User: What chemical problem does this site on the Tetracyclin repressor-like C-terminal domain-containing protein from Weeksellaceae pose for a 66-residue minibinder?

Target sequence: MKKIKTDFETHLWADSRKRSGLQLMETFFQFNDLDASKRTLHSIMNHAVKSNSWIKEDPSVLFHFRQSMQSFVRAGYLITLKEKKWGVNTQLEHVSPLVLGLLSEKEYQNPLLVFKKAFKEYSIKEFDYFMSGMVYFSLGIYDHLPERNIMNPYIYLIKMLDAAHLILERRGKK

Starting binder: SKKDMEITFQLFTQILEIIKKLIKIIERNPDPKNPIRQKAQKAIKKALKIKKDLIDILMELGDEDN

The two are predicted to dock like this:
Amino acid sequence: MKKIKTDFETHLWADSRKRSGLQLMETFFQFNDLDASKRTLHSIMNHAVKSNSWIKEDPSVLFHFRQSMQSFVRAGYLITLKEKKWGVNTQLEHVSPLVLGLLSEKEYQNPLLVFKKAFKEYSIKEFDYFMSGMVYFSLGIYDHLPERNIMNPYIYLIKMLDAAHLILERRGKK
Amino acid sequence: SKKDMEITFQLFTQILEIIKKLIKIIERNPDPKNPIRQKAQKAIKKALKIKKDLIDILMELGDEDN
Repeated sequence: MKKIKTDFETHLWADSRKRSGLQLMETFFQFNDLDASKRTLHSIMNHAVKSNSWIKEDPSVLFHFRQSMQSFVRAGYLITLKEKKWGVNTQLEHVSPLVLGLLSEKEYQNPLLVFKKAFKEYSIKEFDYFMSGMVYFSLGIYDHLPERNIMNPYIYLIKMLDAAHLILERRGKK
Repeated sequence: SKKDMEITFQLFTQILEIIKKLIKIIERNPDPKNPIRQKAQKAIKKALKIKKDLIDILMELGDEDN
């Protein structure tokens, strides 16, 4: 019946109360690599700002992505509660623009700042509302955008993806 | 406005593609003394500033609730 793809969302939701934020992020990236996640978010935003009918993705893919991102945001919140600091000094003096993504140099040095700033501005529920509204609008289910500013949550989500990936890379290197 | 948001987001998308292509030019020209590489590196620095400005504009347009 079900297979590994549908199990990711079920696995994340079932384990979210028992796993650390870092473990949940590791699981997220096992199923949704960084580039793919950012491309999907960018496609959703591109459709939203142009108000075009967009059929690039299978609806089931977008529904699963929405749930995965909502779990990712919860993992990010848990990191702000439990993790002390991942402000290890950077070893690279030549930082490629692609490596920075949307992170500033300060955020690259201390990626936890991204999560702190994001959750100072938006709650988990506000990110959930954003993700649901954007995906449903992109699929043509809603005929208008959410009331709220859609750009700032998008920028924070991209930055949080970059930051989470960087934290996991630095943790994995010991 | 909504039209300003759409145009600015298109510009943001385009600047990302320009940066990607400039990086490819740098990779194809590995000699640090090659003028093409040096000009591409200067162009990337300019493109990164434009990217930052476009993000700032997008966030302001978002705050206007357009």

Expert: The site mixes greasy side chains with polar groups, spread over helices and loops. The binder's two helices have to cover the former while compensating the latter for any water they displace. All structures and binding outcomes discussed here are computed predictions, not measurements.

User: Does Asp65→Glu in the binder reduce binding to the target?

Expert: No, predicted binding holds. Near the end of helix 2, Asp65 only grazes target Arg148 and Asn149, and the longer glutamate merely brushes Arg148. A hydrogen bond from binder Lys2 to target Ser51 disappears at no evident cost. The starting design remains the incumbent, the best so far and the basis for the next mutant.

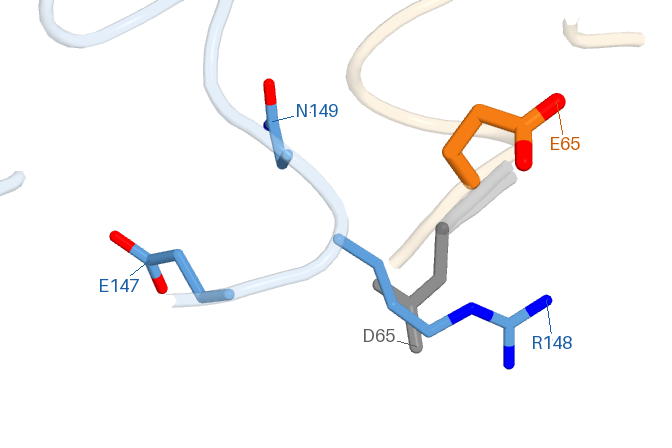
Asp65→Glu beside target Arg148 and Asn149, with the old side chain gray, the new one orange and target residues blue. Only one of the repeated predictions is pictured each time, with dashes for its possible hydrogen bonds; the text follows the consensus of the predictions, so the two can differ.

User: How would Ile23→Tyr/Leu58→Met change engagement with the target?

Expert: It weakens predicted engagement. Ile23 originally rests against target Leu98, and Leu58 against target Met151. The mutant cannot be placed reliably, and neither substitution can be blamed alone.

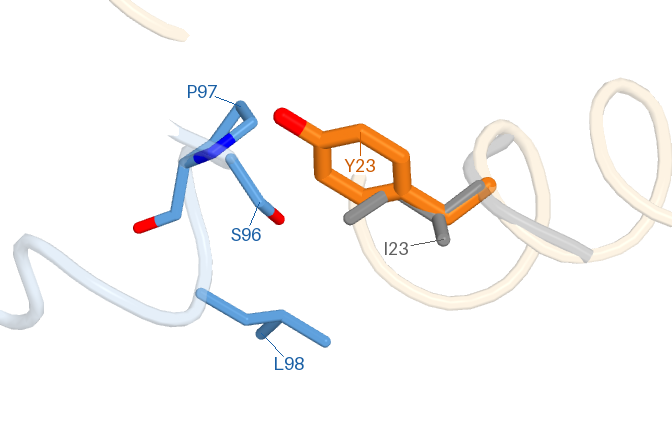
Ile23→Tyr laid onto the earlier design's pose, near target Pro97 and Leu98.

User: Does Ile44→Leu leave affinity intact?

Expert: Predicted affinity actually increases. Isoleucine on helix 2 hardly reaches target Pro97, whereas leucine settles against target Val99. Binder Ile19, Ile23 and Leu48 also gain contact with that valine, though a few contacts elsewhere go. Moving the side chain's branch point seems to let a hydrophobic cluster form. This mutant becomes the incumbent.

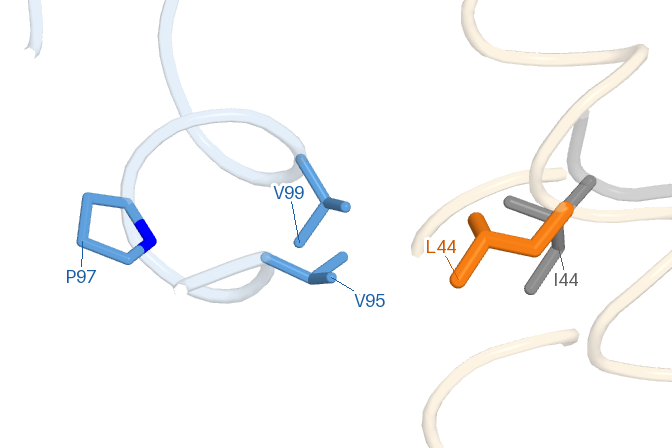
Ile44→Leu with target Val95, Pro97 and Val99.

User: Does Gly62→Asp reduce binding?

Expert: No, modelled binding holds. Glycine skims target Arg148 and Asn152, while aspartate lies along the target from Arg148 to Met151 and hydrogen-bonds to the backbone of Asn149, Ile150 and Met151. However, binder Ile19 and Ile23 leave target Val99, among other changes that may offset the gain. Gly62 stays.

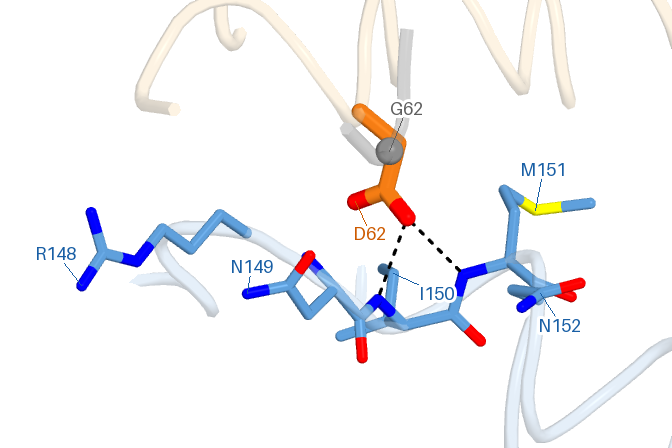
Gly62→Asp beside the target stretch from Arg148 to Asn152.

User: How would Gly62→Leu change engagement?

Expert: It greatly weakens predicted engagement, leaving no dependable bound arrangement. Since aspartate fits here, glycine is not essential. Leucine probably crowds polar backbone groups to which it can offer no hydrogen bond.

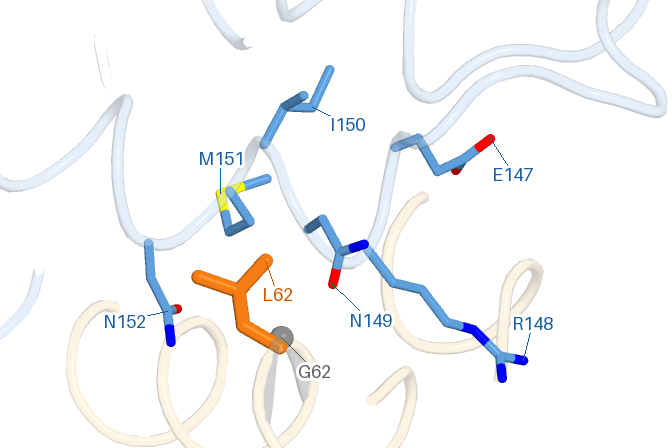
Gly62→Leu laid onto the earlier design's pose, beside target Glu147 through Asn152.

User: Does Glu6→Asp preserve affinity?

Expert: No, computed affinity drops sharply. Either acid on helix 1 contacts target Lys50, but with aspartate the binder shifts, and its Ile19, Ile23 and Leu48 lose target Val99. The charge is the same, so glutamate's extra reach may be what lets both ends of the interface sit well together.

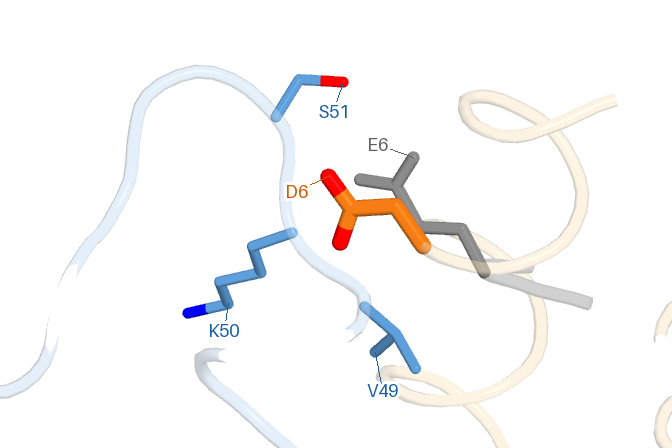
Glu6→Asp with target Val49, Lys50 and Ser51.

User: Does Ile19→Met reduce binding?

Expert: Yes, predicted binding falls steeply. Ile19 leans on target Val99, whereas methionine finds no lasting contact, and binder Ile23 and Leu48 lose that valine too. Binder Lys51 also gives up a hydrogen bond to the backbone of target Leu98. A flexible chain may support the cluster less well than a compact, branched one.

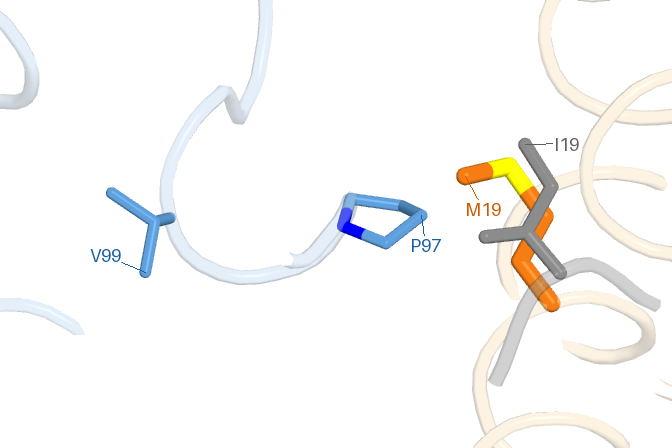
Ile19→Met near target Pro97 and Val99.

User: What would Ile55→Asn do to engagement?

Expert: It is expected to weaken it severely. Ile55 on helix 2 lies against target Leu102, and the mutant has no trustworthy placement. A polar amide is likely a poor partner for this greasy patch, since burying it costs hydrogen bonds to water.

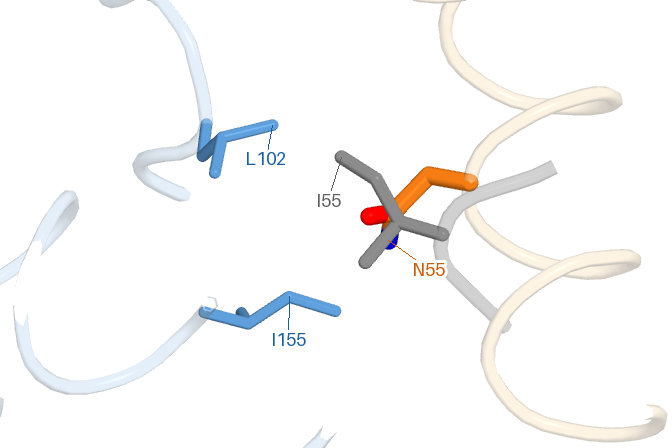
Ile55→Asn with target Leu102 and Ile155.

User: Does Phe9→Leu leave affinity intact?

Expert: No, predicted affinity plunges. From helix 1, Phe9 nestles among target His42, Met45, Asn46, Val49, Met151 and Tyr154. With leucine, no convincing complex emerges. Leucine is still hydrophobic, which suggests that this pocket needs the ring's size and flat shape.

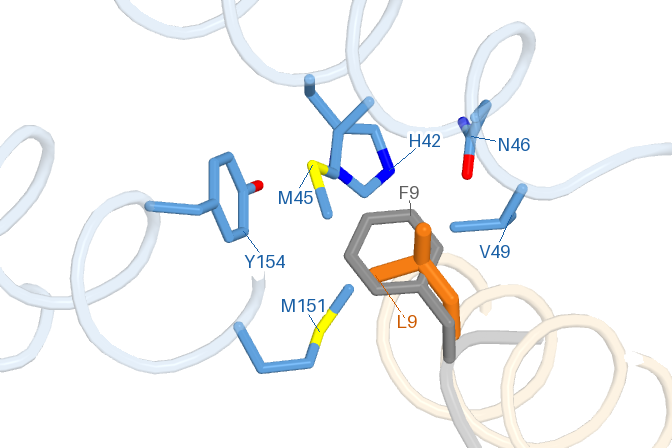
Phe9→Leu among target His42, Met45, Asn46, Val49, Met151 and Tyr154.

User: Does Leu48→Phe lessen binding?

Expert: Yes, it reduces modelled binding. Leucine contacts target Val99, but the ring only skims target Leu98 and Gly101. Binder Ile19 also loses Val99, and binder Lys51 loses its bond to the Leu98 backbone. Phenylalanine appears too bulky for this cluster.

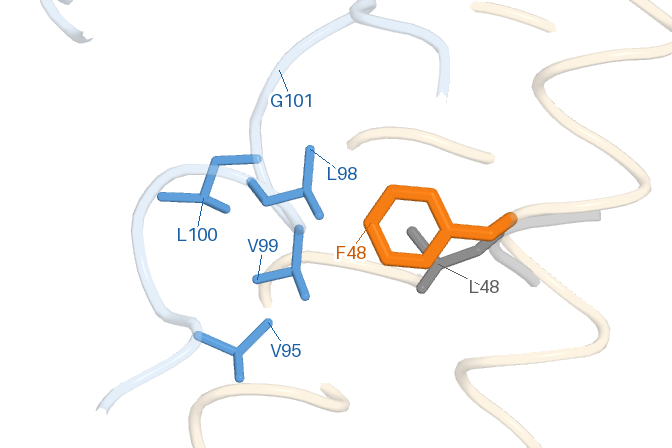
Leu48→Phe near target Leu98, Val99 and Gly101.

User: How would Lys52→Phe change engagement?

Expert: It strengthens predicted engagement. Lysine has no persistent partner on the target, while phenylalanine lies across the target loop at Leu102, Leu103 and Ser104. The newly covered nonpolar surface plausibly outweighs two losses, binder Ile19's contact with target Val99 and binder Lys51's bond to target Leu98. Phe52 joins Leu44 in the incumbent.

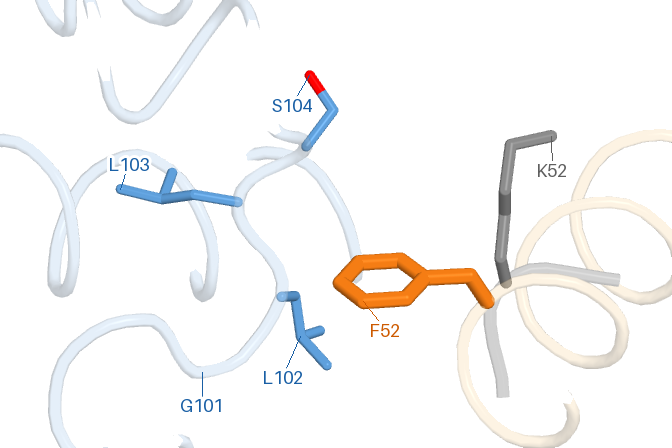
Lys52→Phe with target Leu102, Leu103 and Ser104.

User: Does Leu48→Val/Ile55→Val leave affinity as it is?

Expert: No, computed affinity rises. In the incumbent, Leu48 no longer holds a steady contact, but Val48 meets target Val99. Position 55 trades target Leu102 for Ile155. Binder Leu44 regains Val99, and binder Lys51 recovers contact with target Leu102 and its bond to the Leu98 backbone. Smaller side chains may let helix 2 seat better, though the credit belongs to the pair. Both are carried forward.

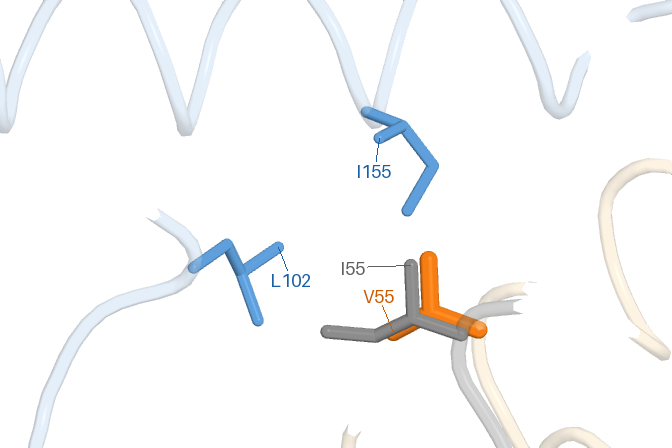
Ile55→Val with target Leu102 and Ile155.

User: Does Phe52→Asp reduce binding?

Expert: Yes, by a large predicted margin. The ring covers target Leu102 and Leu103, whereas aspartate holds on to nothing. The binder shifts, its Ile23 and Leu44 sliding from target Val99 toward Pro97. Neither lysine nor aspartate engages from this position, consistent with a loop that prefers a nonpolar partner.

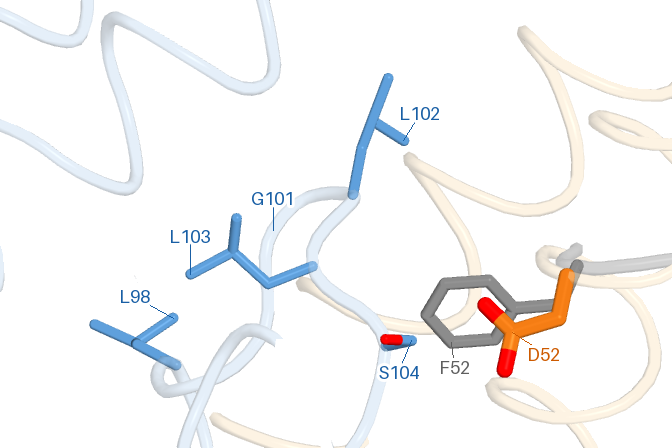
Phe52→Asp near target Leu102, Leu103 and Ser104.

User: How would Thr13→Met alter engagement?

Expert: It weakens modelled engagement. Threonine both touches target His42 and hydrogen-bonds to it, while methionine keeps only the touch. The lost bond may contribute, but so may the fit of a long, flexible side chain.

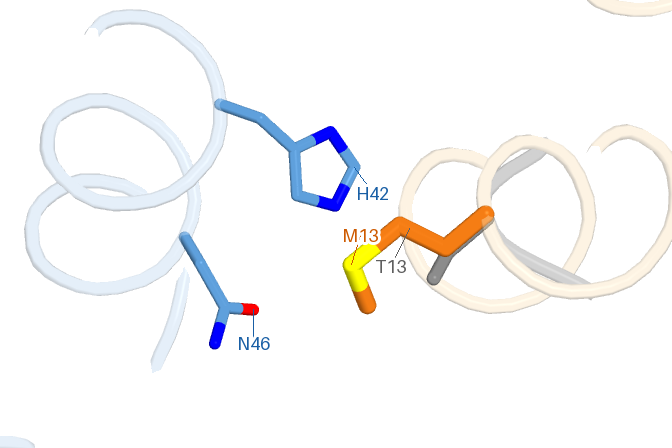
Thr13→Met with target His42 and Asn46.

User: Does Val48→Ile leave affinity intact?

Expert: Yes, predicted affinity is about the same. Both side chains branch next to the backbone and sit against target Val99, so there seems to be room for one more carbon but no reward for it. The incumbent keeps valine.

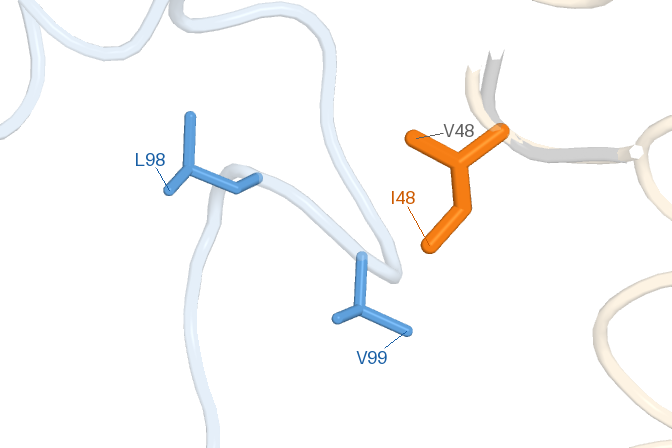
Val48→Ile with target Leu98 and Val99.

User: Does Lys51→Tyr/Asp63→Asn reduce binding?

Expert: Yes, expected binding falls dramatically. Lys51 hydrogen-bonds to the backbone of target Leu98, Val99 and Gly101 and rests on Leu102, while Asp63 bonds to target Asn149 and Asn152. The mutant has no reliable docked position. Tyrosine could hardly reproduce the bonds of lysine's ammonium group, a plausible cause, although this pair does not isolate it.

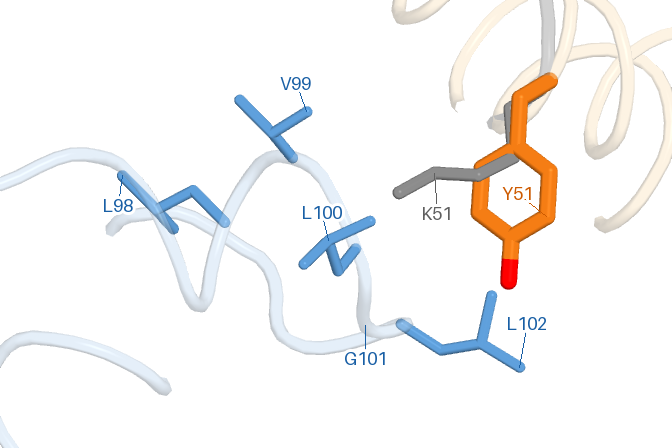
Lys51→Tyr laid onto the earlier design's pose, beside target Leu98 through Leu102.

User: How would Met5→Glu/Phe9→Tyr change engagement?

Expert: It weakens predicted engagement drastically. Met5 covers target Val49 and Met151, which also line the pocket around binder Phe9, and the mutant's placement is too uncertain to read contacts from. One substitution brings a charge and the other a hydroxyl to a largely nonpolar region, so either or both could be responsible.

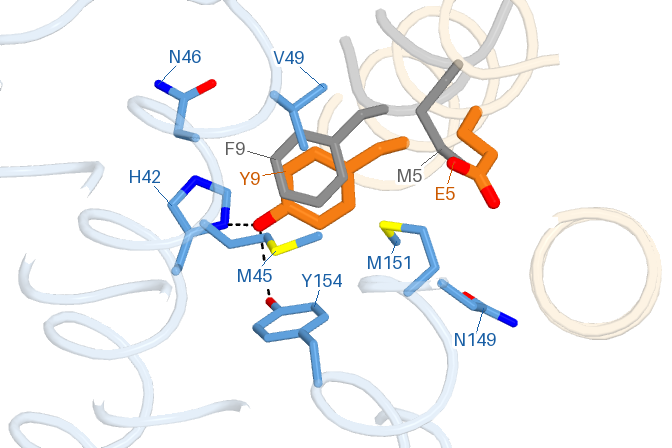
Met5→Glu/Phe9→Tyr with target His42, Met45, Val49, Met151 and Tyr154.

User: Does Thr13→Leu/Asp63→Asn keep affinity intact?

Expert: Yes, computed affinity is roughly unchanged, and the incumbent stays. Leu13 touches target His42 without a hydrogen bond, and Asn63 bonds to target Asn149 but no longer Asn152. Binder Gln10 gains a bond to target Asn46, perhaps compensating, while binder Phe9 loses His42. Threonine's bond therefore looks dispensable in this setting, and the tolerance of Asn63 points toward Tyr51 as the main trouble in the earlier pair.

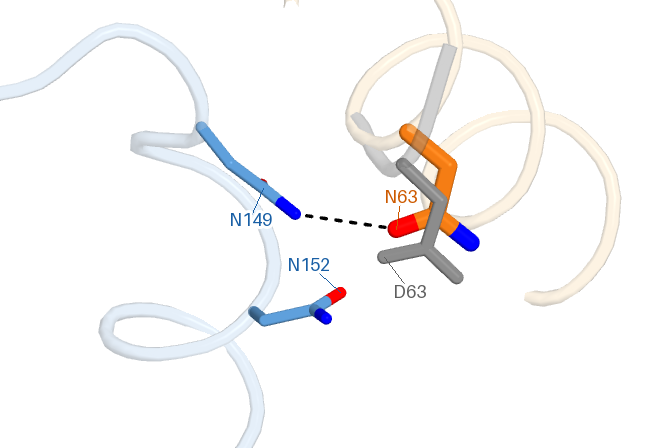
Asp63→Asn with target Asn149 and Asn152.

User: Which design comes out best overall?

Expert: The incumbent carrying Ile44→Leu/Leu48→Val/Lys52→Phe/Ile55→Val. It is predicted to bind far better than the start, with a confidently modelled interface.

Final binder: SKKDMEITFQLFTQILEIIKKLIKIIERNPDPKNPIRQKAQKALKKAVKIKFDLVDILMELGDEDN

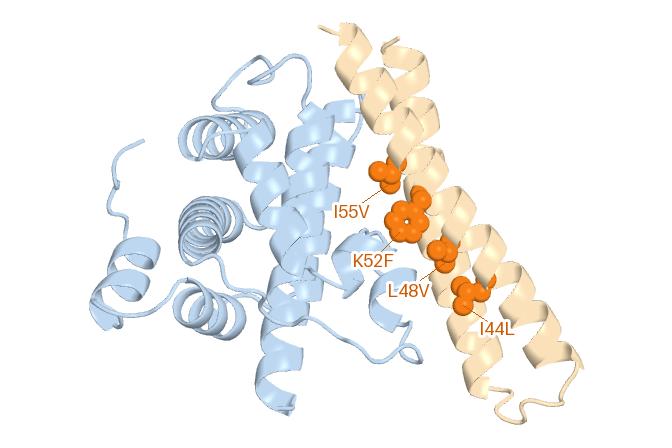
The whole final complex, with the target pale blue, the binder pale orange and side chains that differ from the start as orange spheres.

User: What does this target want from a binder?

Expert: On helix 1, the predictions favor phenylalanine at position 9, in the pocket lined by target Met45, Val49, Met151 and Tyr154, with nonpolar Met5 beside it and the full length of Glu6 reaching target Lys50. Binder Thr13 suits target His42, although leucine passes when paired with Asn63.

Around target Val99, they favor branched aliphatic side chains: isoleucine at binder positions 19 and 23, leucine at 44, and valine or isoleucine at 48. Further along helix 2, the favored design uses Lys51 to bond to the target backbone, Phe52 to cover target Leu102 and Leu103, and a small hydrophobic residue at 55 against target Ile155. Binder Leu58 and Met59 extend the packing, and a hydrogen-bonding side chain at 63 meets target Asn149.

The predictions argue against shrinking binder positions 6 or 9, methionine at 13 or 19, phenylalanine at 48, charge at 52, a polar amide at 55 and leucine at 62. Extra contacts near the binder's tail bring no clear predicted gain, whereas well-fitted nonpolar side chains in the middle of helix 2 do.